The starting design is a 75-residue minibinder whose three helices lie against ribosome-binding factor A from Leptospira.

Target sequence: MNPIRKKKLEAEIIRILATAILEGKVKDPRIFLPSFHRIEITDDLKKATVYFTALCNNNERKKLMAGLTSSAGFLTSLVGKQLHLHTNPRFTFAWDNNYIKSLEVIRLIDESKPKTLFEETHPDASEEFAEEDESLDPEEK

Starting binder sequence: SGIIYYLEKMKEAFRARSPKAMYFYTGKYLEALERFIEDEAYPEEAREAARNAYSIGYIMYEIFGEVLARQAAAQ

The two are predicted to dock like this:
Amino acid sequence: MNPIRKKKLEAEIIRILATAILEGKVKDPRIFLPSFHRIEITDDLKKATVYFTALCNNNERKKLMAGLTSSAGFLTSLVGKQLHLHTNPRFTFAWDNNYIKSLEVIRLIDESKPKTLFEETHPDASEEFAEEDESLDPEEK
Amino acid sequence: SGIIYYLEKMKEAFRARSPKAMYFYTGKYLEALERFIEDEAYPEEAREAARNAYSIGYIMYEIFGEVLARQAAAQ
């Protein structure tokens, strides 16, 4: 397969998968917002490994992995229909440890610095923050 | 910390099925990451981790924006 053609196909698949989840086409409650950033497709186009990450704890990761795995058949059919593929690749989902390591470094530093700023915003300030979304109203600019 | 805060808001927006809120909070998440990256008080390893997170988040931010634009055009 032409390398440029393959790269375009991979980008198109990522877009379709992300859009399907955003639009609620996948009804599994274990699925929350994953980030899809890389696909490896075999040269015969029969298999595709979709690499994903999410900003989450280990319990949430396990639920997300289970939800994506359970939805793989549906997502495979969706992509095949939208792209009119002659051979519909079978999707598997793989957690990307490299990006999760990056997120854990950030989280660890955030817990230790800036502590002074965090102390100023003390955790008990969570009461009555329902308006926080409205103070950040989508019509900001 | 703004990074973790906006991450939780993104997840809440997804559960509420609000694409506008998802796009808005992803933008705020990226702004928080940018401030982290630019702050020399943080170790270089942590700033590099934030750059990696930024590039992933930016891909999703662009996709969210395109989805919203298409939905607005389609009614």

Binder Phe14, Met22, Phe64 and Val67 gather on a hydrophobic patch around target Leu22 and Leu33. Binder Ile4, Tyr42, Ala49 and Ile56 meet the target helix running from Tyr99 to Ile109, while binder Glu66 forms a salt bridge with target Arg15. All structures and binding effects here come from computation, not measurement. Each design is made from the best one so far, the parent, and compared with it.

Q: Binder Met22 rests on target Leu22, while Phe24, also in helix 2, has no lasting partner. What does M22Q+F24Y do?

A: Predicted affinity holds level, and the parent stays. Gln22 leaves the patch, while Tyr24 meets target Phe129 and hydrogen-bonds to the backbone of Glu127. Gain and loss may cancel.

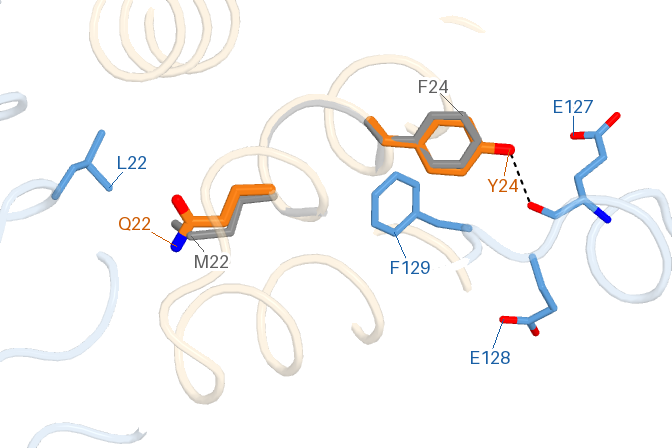
M22Q+F24Y near target Leu22, Glu127 and Phe129, with old side chains gray, new ones orange and target residues blue. Here and below, any dashes link polar atoms that lie close in one sampled model; the text counts only contacts that most of the models share.

Q: In helix 1, binder Leu7 lies against target Leu55. How does L7I fare?

A: The modelled interface is essentially unchanged, so Leu7 remains. Isoleucine reaches the same partner, suggesting that either branching pattern fits.

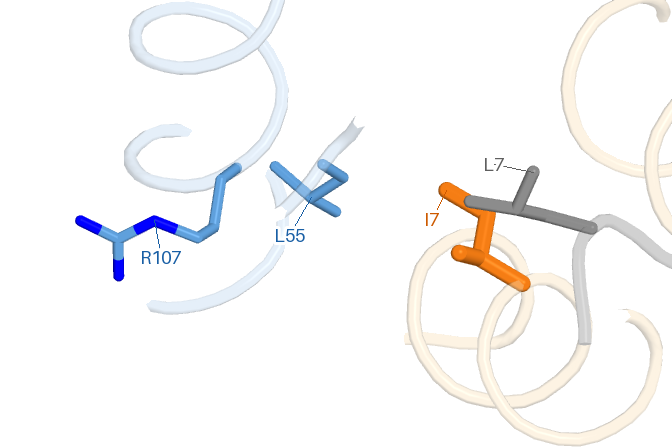
L7I beside target Leu55 and Arg107.

Q: Binder Phe64, in helix 3, contacts target Leu22 and Leu33. What follows from F64M?

A: Predicted affinity rises sharply, and this design becomes the parent. Met64 keeps both partners; elsewhere, binder Leu7 reaches target Leu103 and binder Tyr29 hydrogen-bonds to target Tyr99. A flexible hydrophobic chain may fit the patch better than a rigid ring, letting the binder settle.

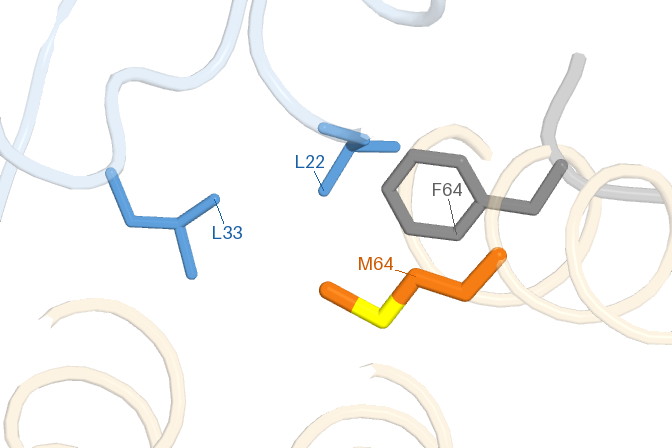
F64M with target Leu22 and Leu33.

Q: Binder Ile4 in helix 1 only grazes target Leu55, and Gly57 in helix 3 has no stable contact. What about I4F+G57E?

A: The modelled interface improves, and both swaps are carried forward. Phe4 lies across target Leu103, Ile106 and Arg107, and Glu57 hydrogen-bonds to target Ser35 and Tyr99. Target Glu128 also gains polar contacts. Both larger side chains plausibly fill unused space, though their contributions cannot be separated.

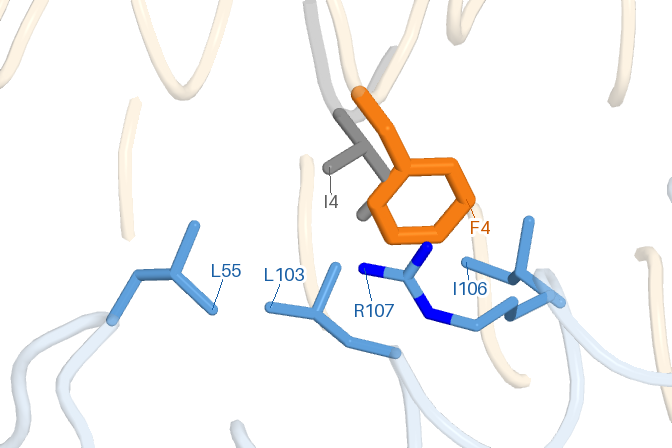
I4F among target Leu55, Leu103, Ile106 and Arg107.

Q: Binder Leu33 in helix 2 brushes target Ile106, and binder Glu57 bonds to target Ser35 and Tyr99. How does L33W+E57Q compare?

A: It is predicted to diminish binding and is dropped. Trp33 reaches target Leu103 and Ile106, but Gln57 loses the hydrogen bonds and binder Met22 leaves target Leu22. The bulky indole may disturb the seating, although either swap could be responsible.

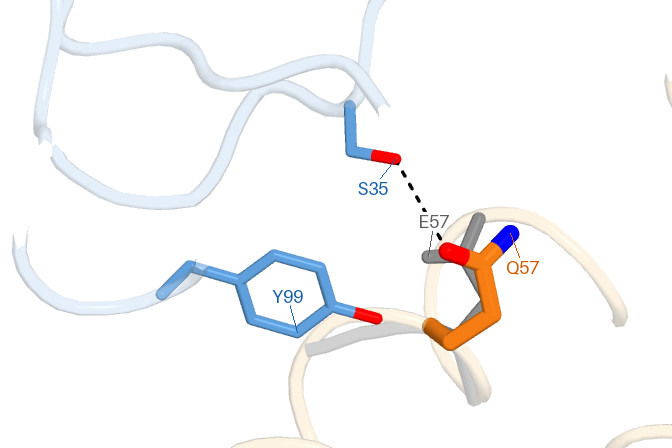
E57Q beside target Ser35 and Tyr99.

Q: Binder Phe4 covers target Leu103, Ile106 and Arg107, while the binder's loop residue Arg17 skims target Ile31. What happens with F4E+R17V?

A: Predicted affinity falls, so the parent stands. Glu4 forms a salt bridge with target Arg107 but gives up the hydrophobic partners, and Val17 makes no lasting contact. The new charge pair apparently cannot offset the combined changes.

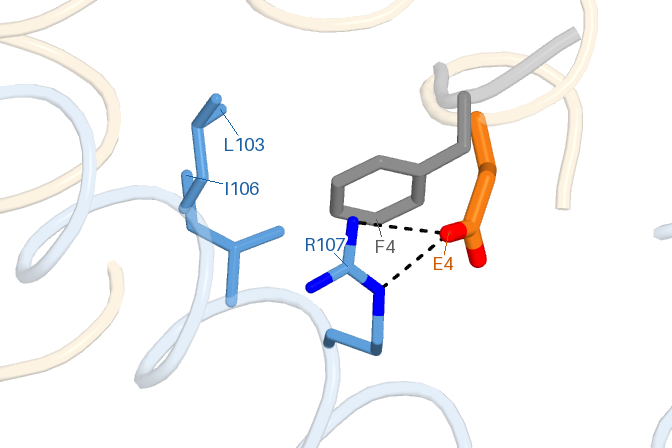
F4E facing target Leu103, Ile106 and Arg107.

Q: F4Q+I63A alters the same phenylalanine along with binder Ile63, which touches target Arg15, Ala18 and Leu22 from helix 3. What results?

A: The modelled interface deteriorates, and neither swap is kept. Gln4 retains only target Arg107, and Ala63 scarcely reaches target Ala18 and Leu22. Reduced hydrophobic burial at either site is a plausible cause.

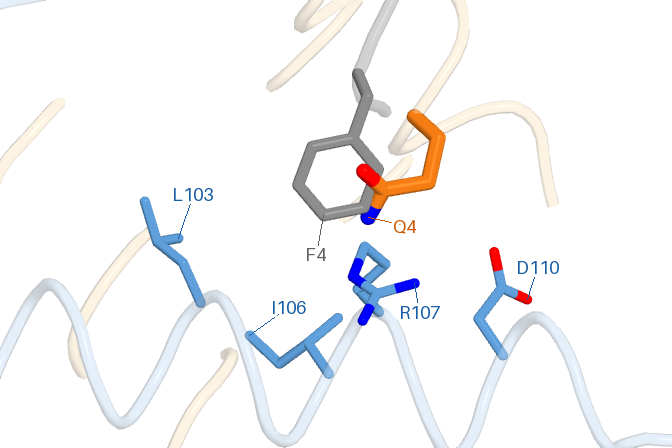
F4Q near target Leu103, Ile106, Arg107 and Asp110.

Q: Binder Ala53, in helix 3, sits against target Tyr99. What is the effect of A53V?

A: Predicted binding hardly moves, and alanine stays. Valine adds target Ser102 and Leu103 as neighbours, but the extra contact brings no evident benefit.

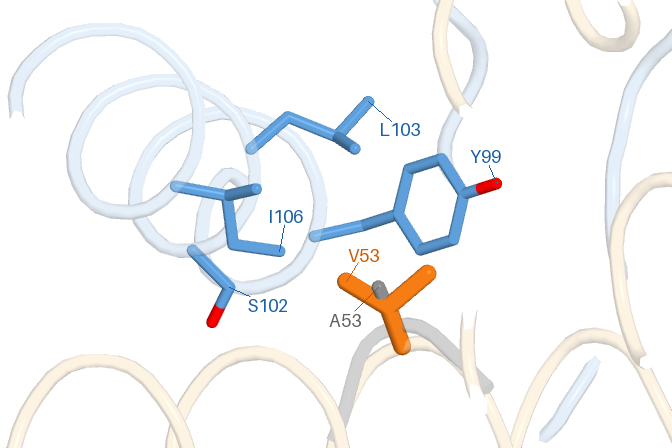
A53V with target Tyr99, Ser102 and Leu103.

Q: In binder helix 2, Pro19 has no regular partner and Tyr29 hydrogen-bonds to target Tyr99. How does P19V+Y29H perform?

A: The pair is predicted to boost binding greatly and gives the new parent. Val19 nestles against target Leu22 and Phe32, while His29 lacks the hydrogen bond and only grazes target Tyr99 and Leu103. Wider coverage of the hydrophobic patch is a likely reason, but neither swap is tested alone.

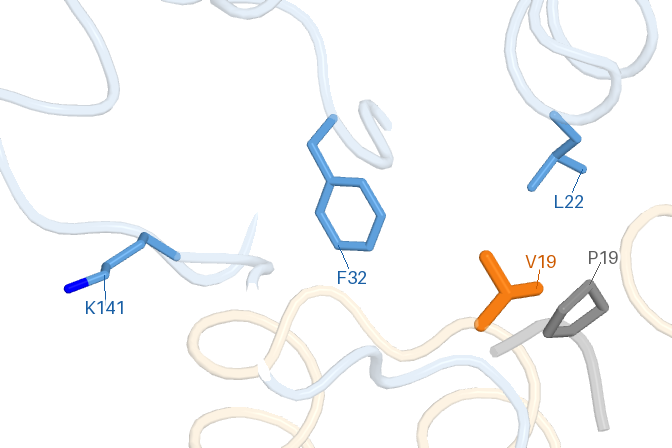
P19V near target Leu22 and Phe32.

Q: Binder Phe4 now rests on target Ile106 and Arg107. What does adding a hydroxyl through F4Y do?

A: Predicted affinity is about the same, and Phe4 is retained. Tyr4 makes only a glancing contact with target Asp110, which suggests that the phenylalanine's particular contacts are dispensable in this parent.

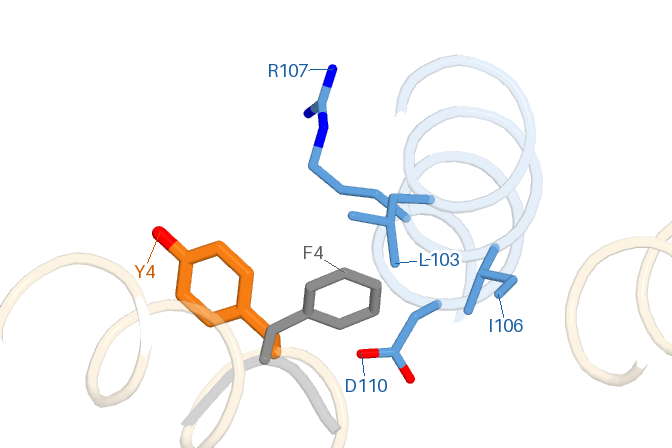
F4Y alongside target Ile106, Arg107 and Asp110.

Q: Asp39, in a binder loop, forms a salt bridge with target Lys113. What if D39K reverses its charge?

A: The design comes out level with the parent, which stays. Lys39 finds no partner, while binder Phe36 gains target Ile109. The bridge may be worth little, as is common where water competes for charges.

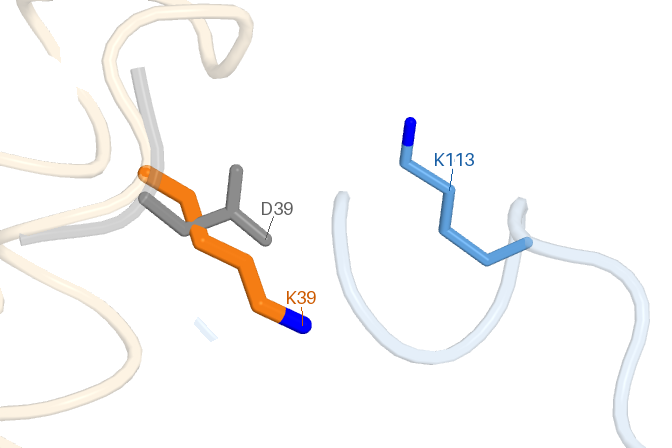
D39K and target Lys113.

Q: Binder Glu45 in helix 3 just reaches target Val105. How does the shorter side chain of E45D fare?

A: Predicted binding is steady, and the swap is not adopted. Asp45 has no consistent contact, so this position seems peripheral.

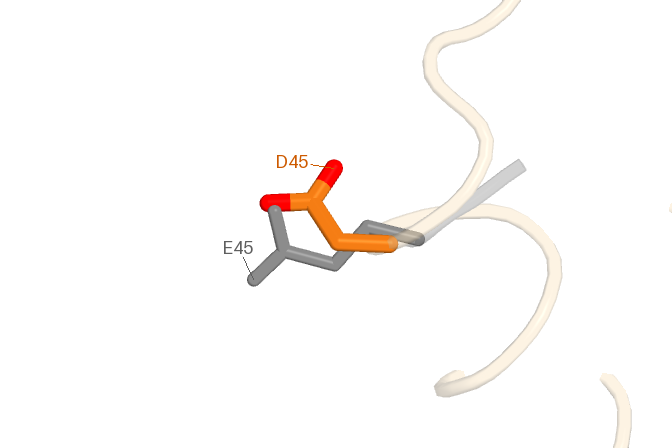
E45D, with no target residue near enough to draw.

Q: Binder Leu7 contacts target Leu55 and Leu103, and binder Glu57 leans on and hydrogen-bonds to target Tyr99. What comes of L7Y+E57I?

A: The modelled interface neither improves nor deteriorates appreciably, leaving the parent in place. Tyr7 adds target Tyr99 to its partners, and Ile57 touches that ring without the hydrogen bond. Binder His29 now bonds to it, perhaps compensating.

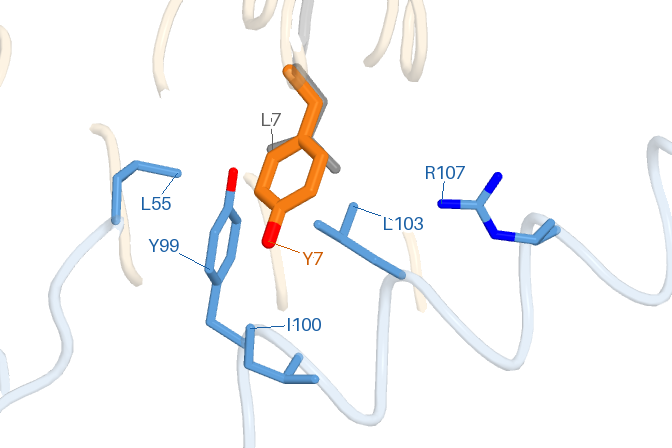
L7Y among target Leu55, Tyr99 and Leu103.

Q: Binder Ala53 meets target Tyr99, and binder Met64 lies on target Leu22 and Leu33. What does A53Y+M64N bring?

A: Predicted affinity falls steeply, and the design is discarded. The binder shifts its pose, with Tyr53 against target Leu55 and Asn64 parted from target Leu33. Tyrosine may be too large where alanine and valine fit, and asparagine is probably too short and polar for the patch.

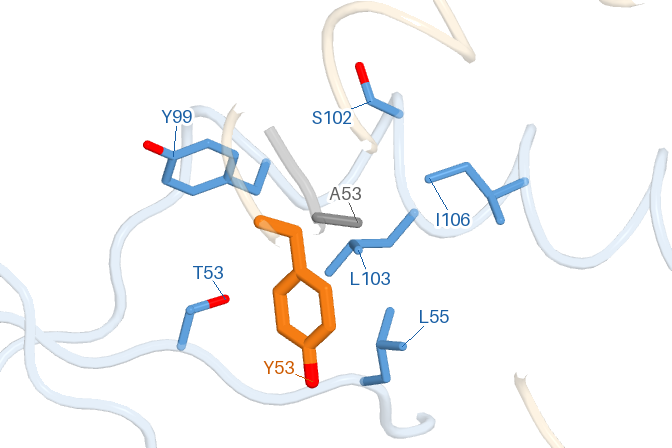
A53Y amid target Leu55, Tyr99, Ser102 and Leu103.

Q: Binder Lys11 in helix 1 sits near the like charge of target Arg107. What follows from K11I?

A: There is no clear change in predicted binding, so Lys11 stays. Ile11 removes the charge and touches target Leu55; any repulsion was presumably mild.

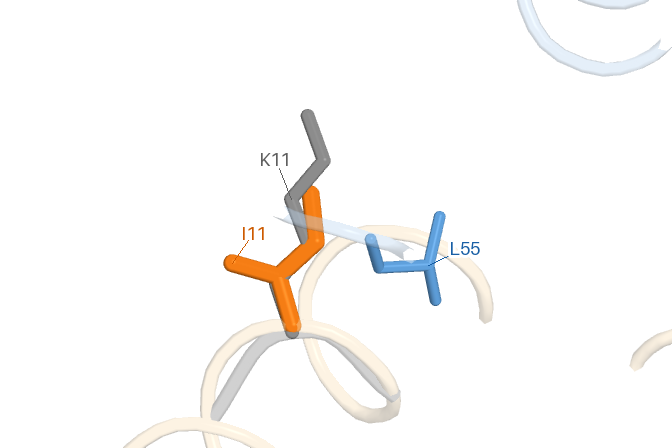
K11I next to target Leu55.

Q: Binder Lys28 in helix 2 and Glu66 in helix 3 form salt bridges with target Glu127 and Arg15, respectively. How does K28L+E66I turn out?

A: Predicted affinity stays roughly where it was, and the parent is kept. Neither new side chain holds on to the target. These bridges may contribute little, or a new hydrogen bond from binder Tyr42 to target Asp110 may help offset their loss.

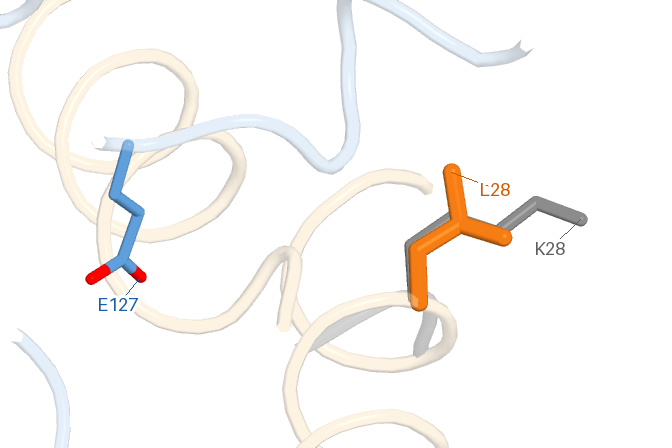
K28L with target Glu127.

Q: Binder Arg17 touches target Phe32 and hydrogen-bonds to the backbone of target Pro29, while binder Lys20 lies along target Phe129. What about R17K+K20E?

A: The modelled interface is comparable, and neither swap goes forward. Lys17 keeps target Phe32 without the backbone bond, and Glu20 has no stable partner. The lost contacts appear to be secondary.

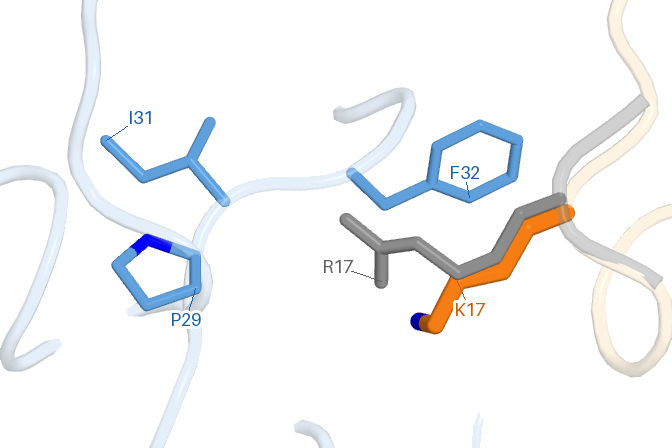
R17K near target Pro29, Ile31 and Phe32.

Q: In binder helix 3, Ala50 sits against target Ile106 and Arg70 forms a salt bridge with target Glu23. What does A50V+R70M do?

A: The modelled interface deteriorates severely, so the parent remains. Val50 still meets target Ile106, while Met70 loses the bridge and merely brushes target Thr19. Binder Met10 and Phe14 also come away from target Leu55. Crowding at position 50, the missing charge pair or both could explain the drop.

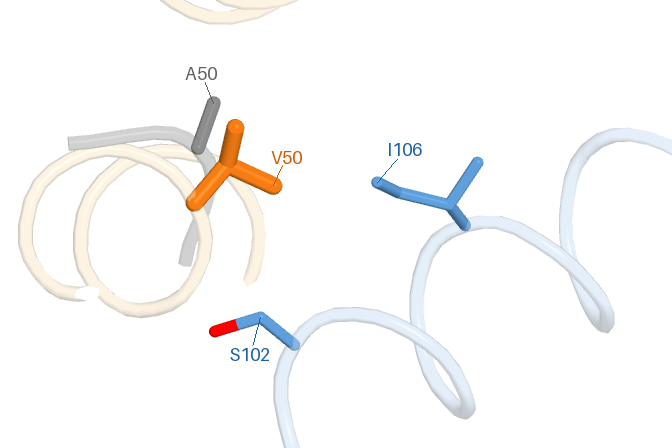
A50V beside target Ser102 and Ile106.

Q: Binder Leu7 touches target Leu55 and Leu103, and binder Met60 in helix 3 touches target Ala18 and Ser35. How does L7F+M60N compare?

A: These swaps are predicted to diminish binding and are set aside. Phe7 adds target Tyr99 and Ile100, while Asn60 hydrogen-bonds to the backbone of target Phe36 but loses target Ala18. Since position 7 accepts a ring in L7Y+E57I, suspicion falls on the polar residue at 60, though this is not isolated.

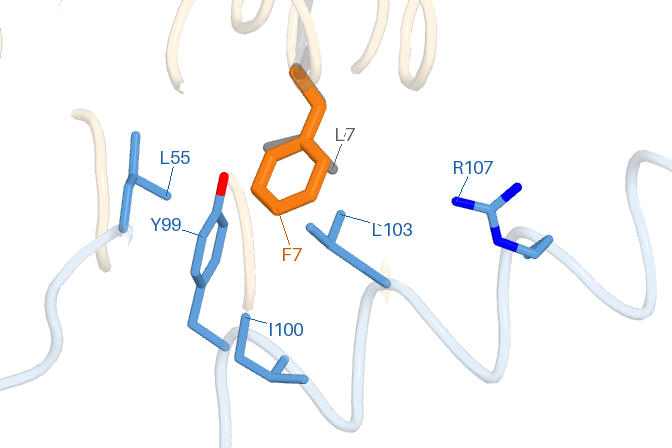
L7F among target Leu55, Tyr99, Ile100 and Leu103.

The best design overall carries I4F+P19V+Y29H+G57E+F64M. Its predicted binding is far better than the starting design's, and its interface is modelled with confidence.

Final binder sequence: SGIFYYLEKMKEAFRARSVKAMYFYTGKHLEALERFIEDEAYPEEAREAARNAYSIEYIMYEIMGEVLARQAAAQ

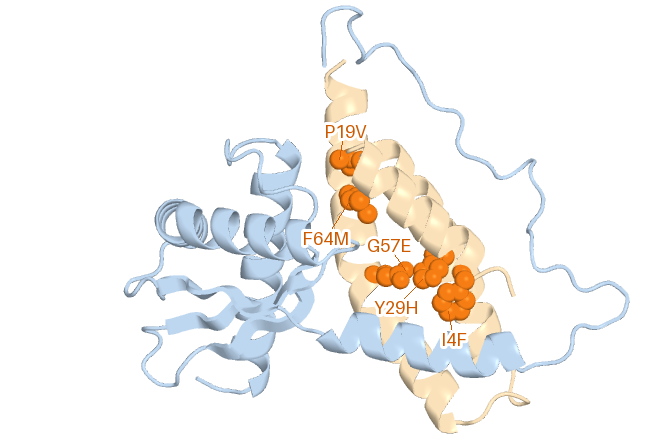
The final complex, with the target pale blue, the binder pale orange and side chains that differ from the start as orange spheres.

The predictions favor, above all, well-fitting nonpolar side chains on the target patch of Leu22, Phe32 and Leu33. Methionine over phenylalanine at binder position 64 is the one large gain traced to a single swap, and valine at 19, together with histidine at 29, gives another large gain. Nearby, binder Met60 and Ile63 cover target Ala18. Designs with asparagine at 60 or 64, or alanine at 63, lose predicted affinity, although each carries a second swap.

Along the target helix bearing Tyr99 and Ile106, the predictions favor binder Phe4 paired with Glu57, alanine at 50, and alanine or valine at 53. Tyrosine also serves at 4, and position 7 accepts isoleucine as readily as leucine. The salt bridges from binder positions 28, 39 and 66 look optional, whereas Arg70, opposite target Glu23, is safer kept. On the evidence of paired swaps, the things to avoid are glutamate or glutamine at 4, added bulk at 33 or 50, a ring at 53, and short polar side chains over the hydrophobic patch.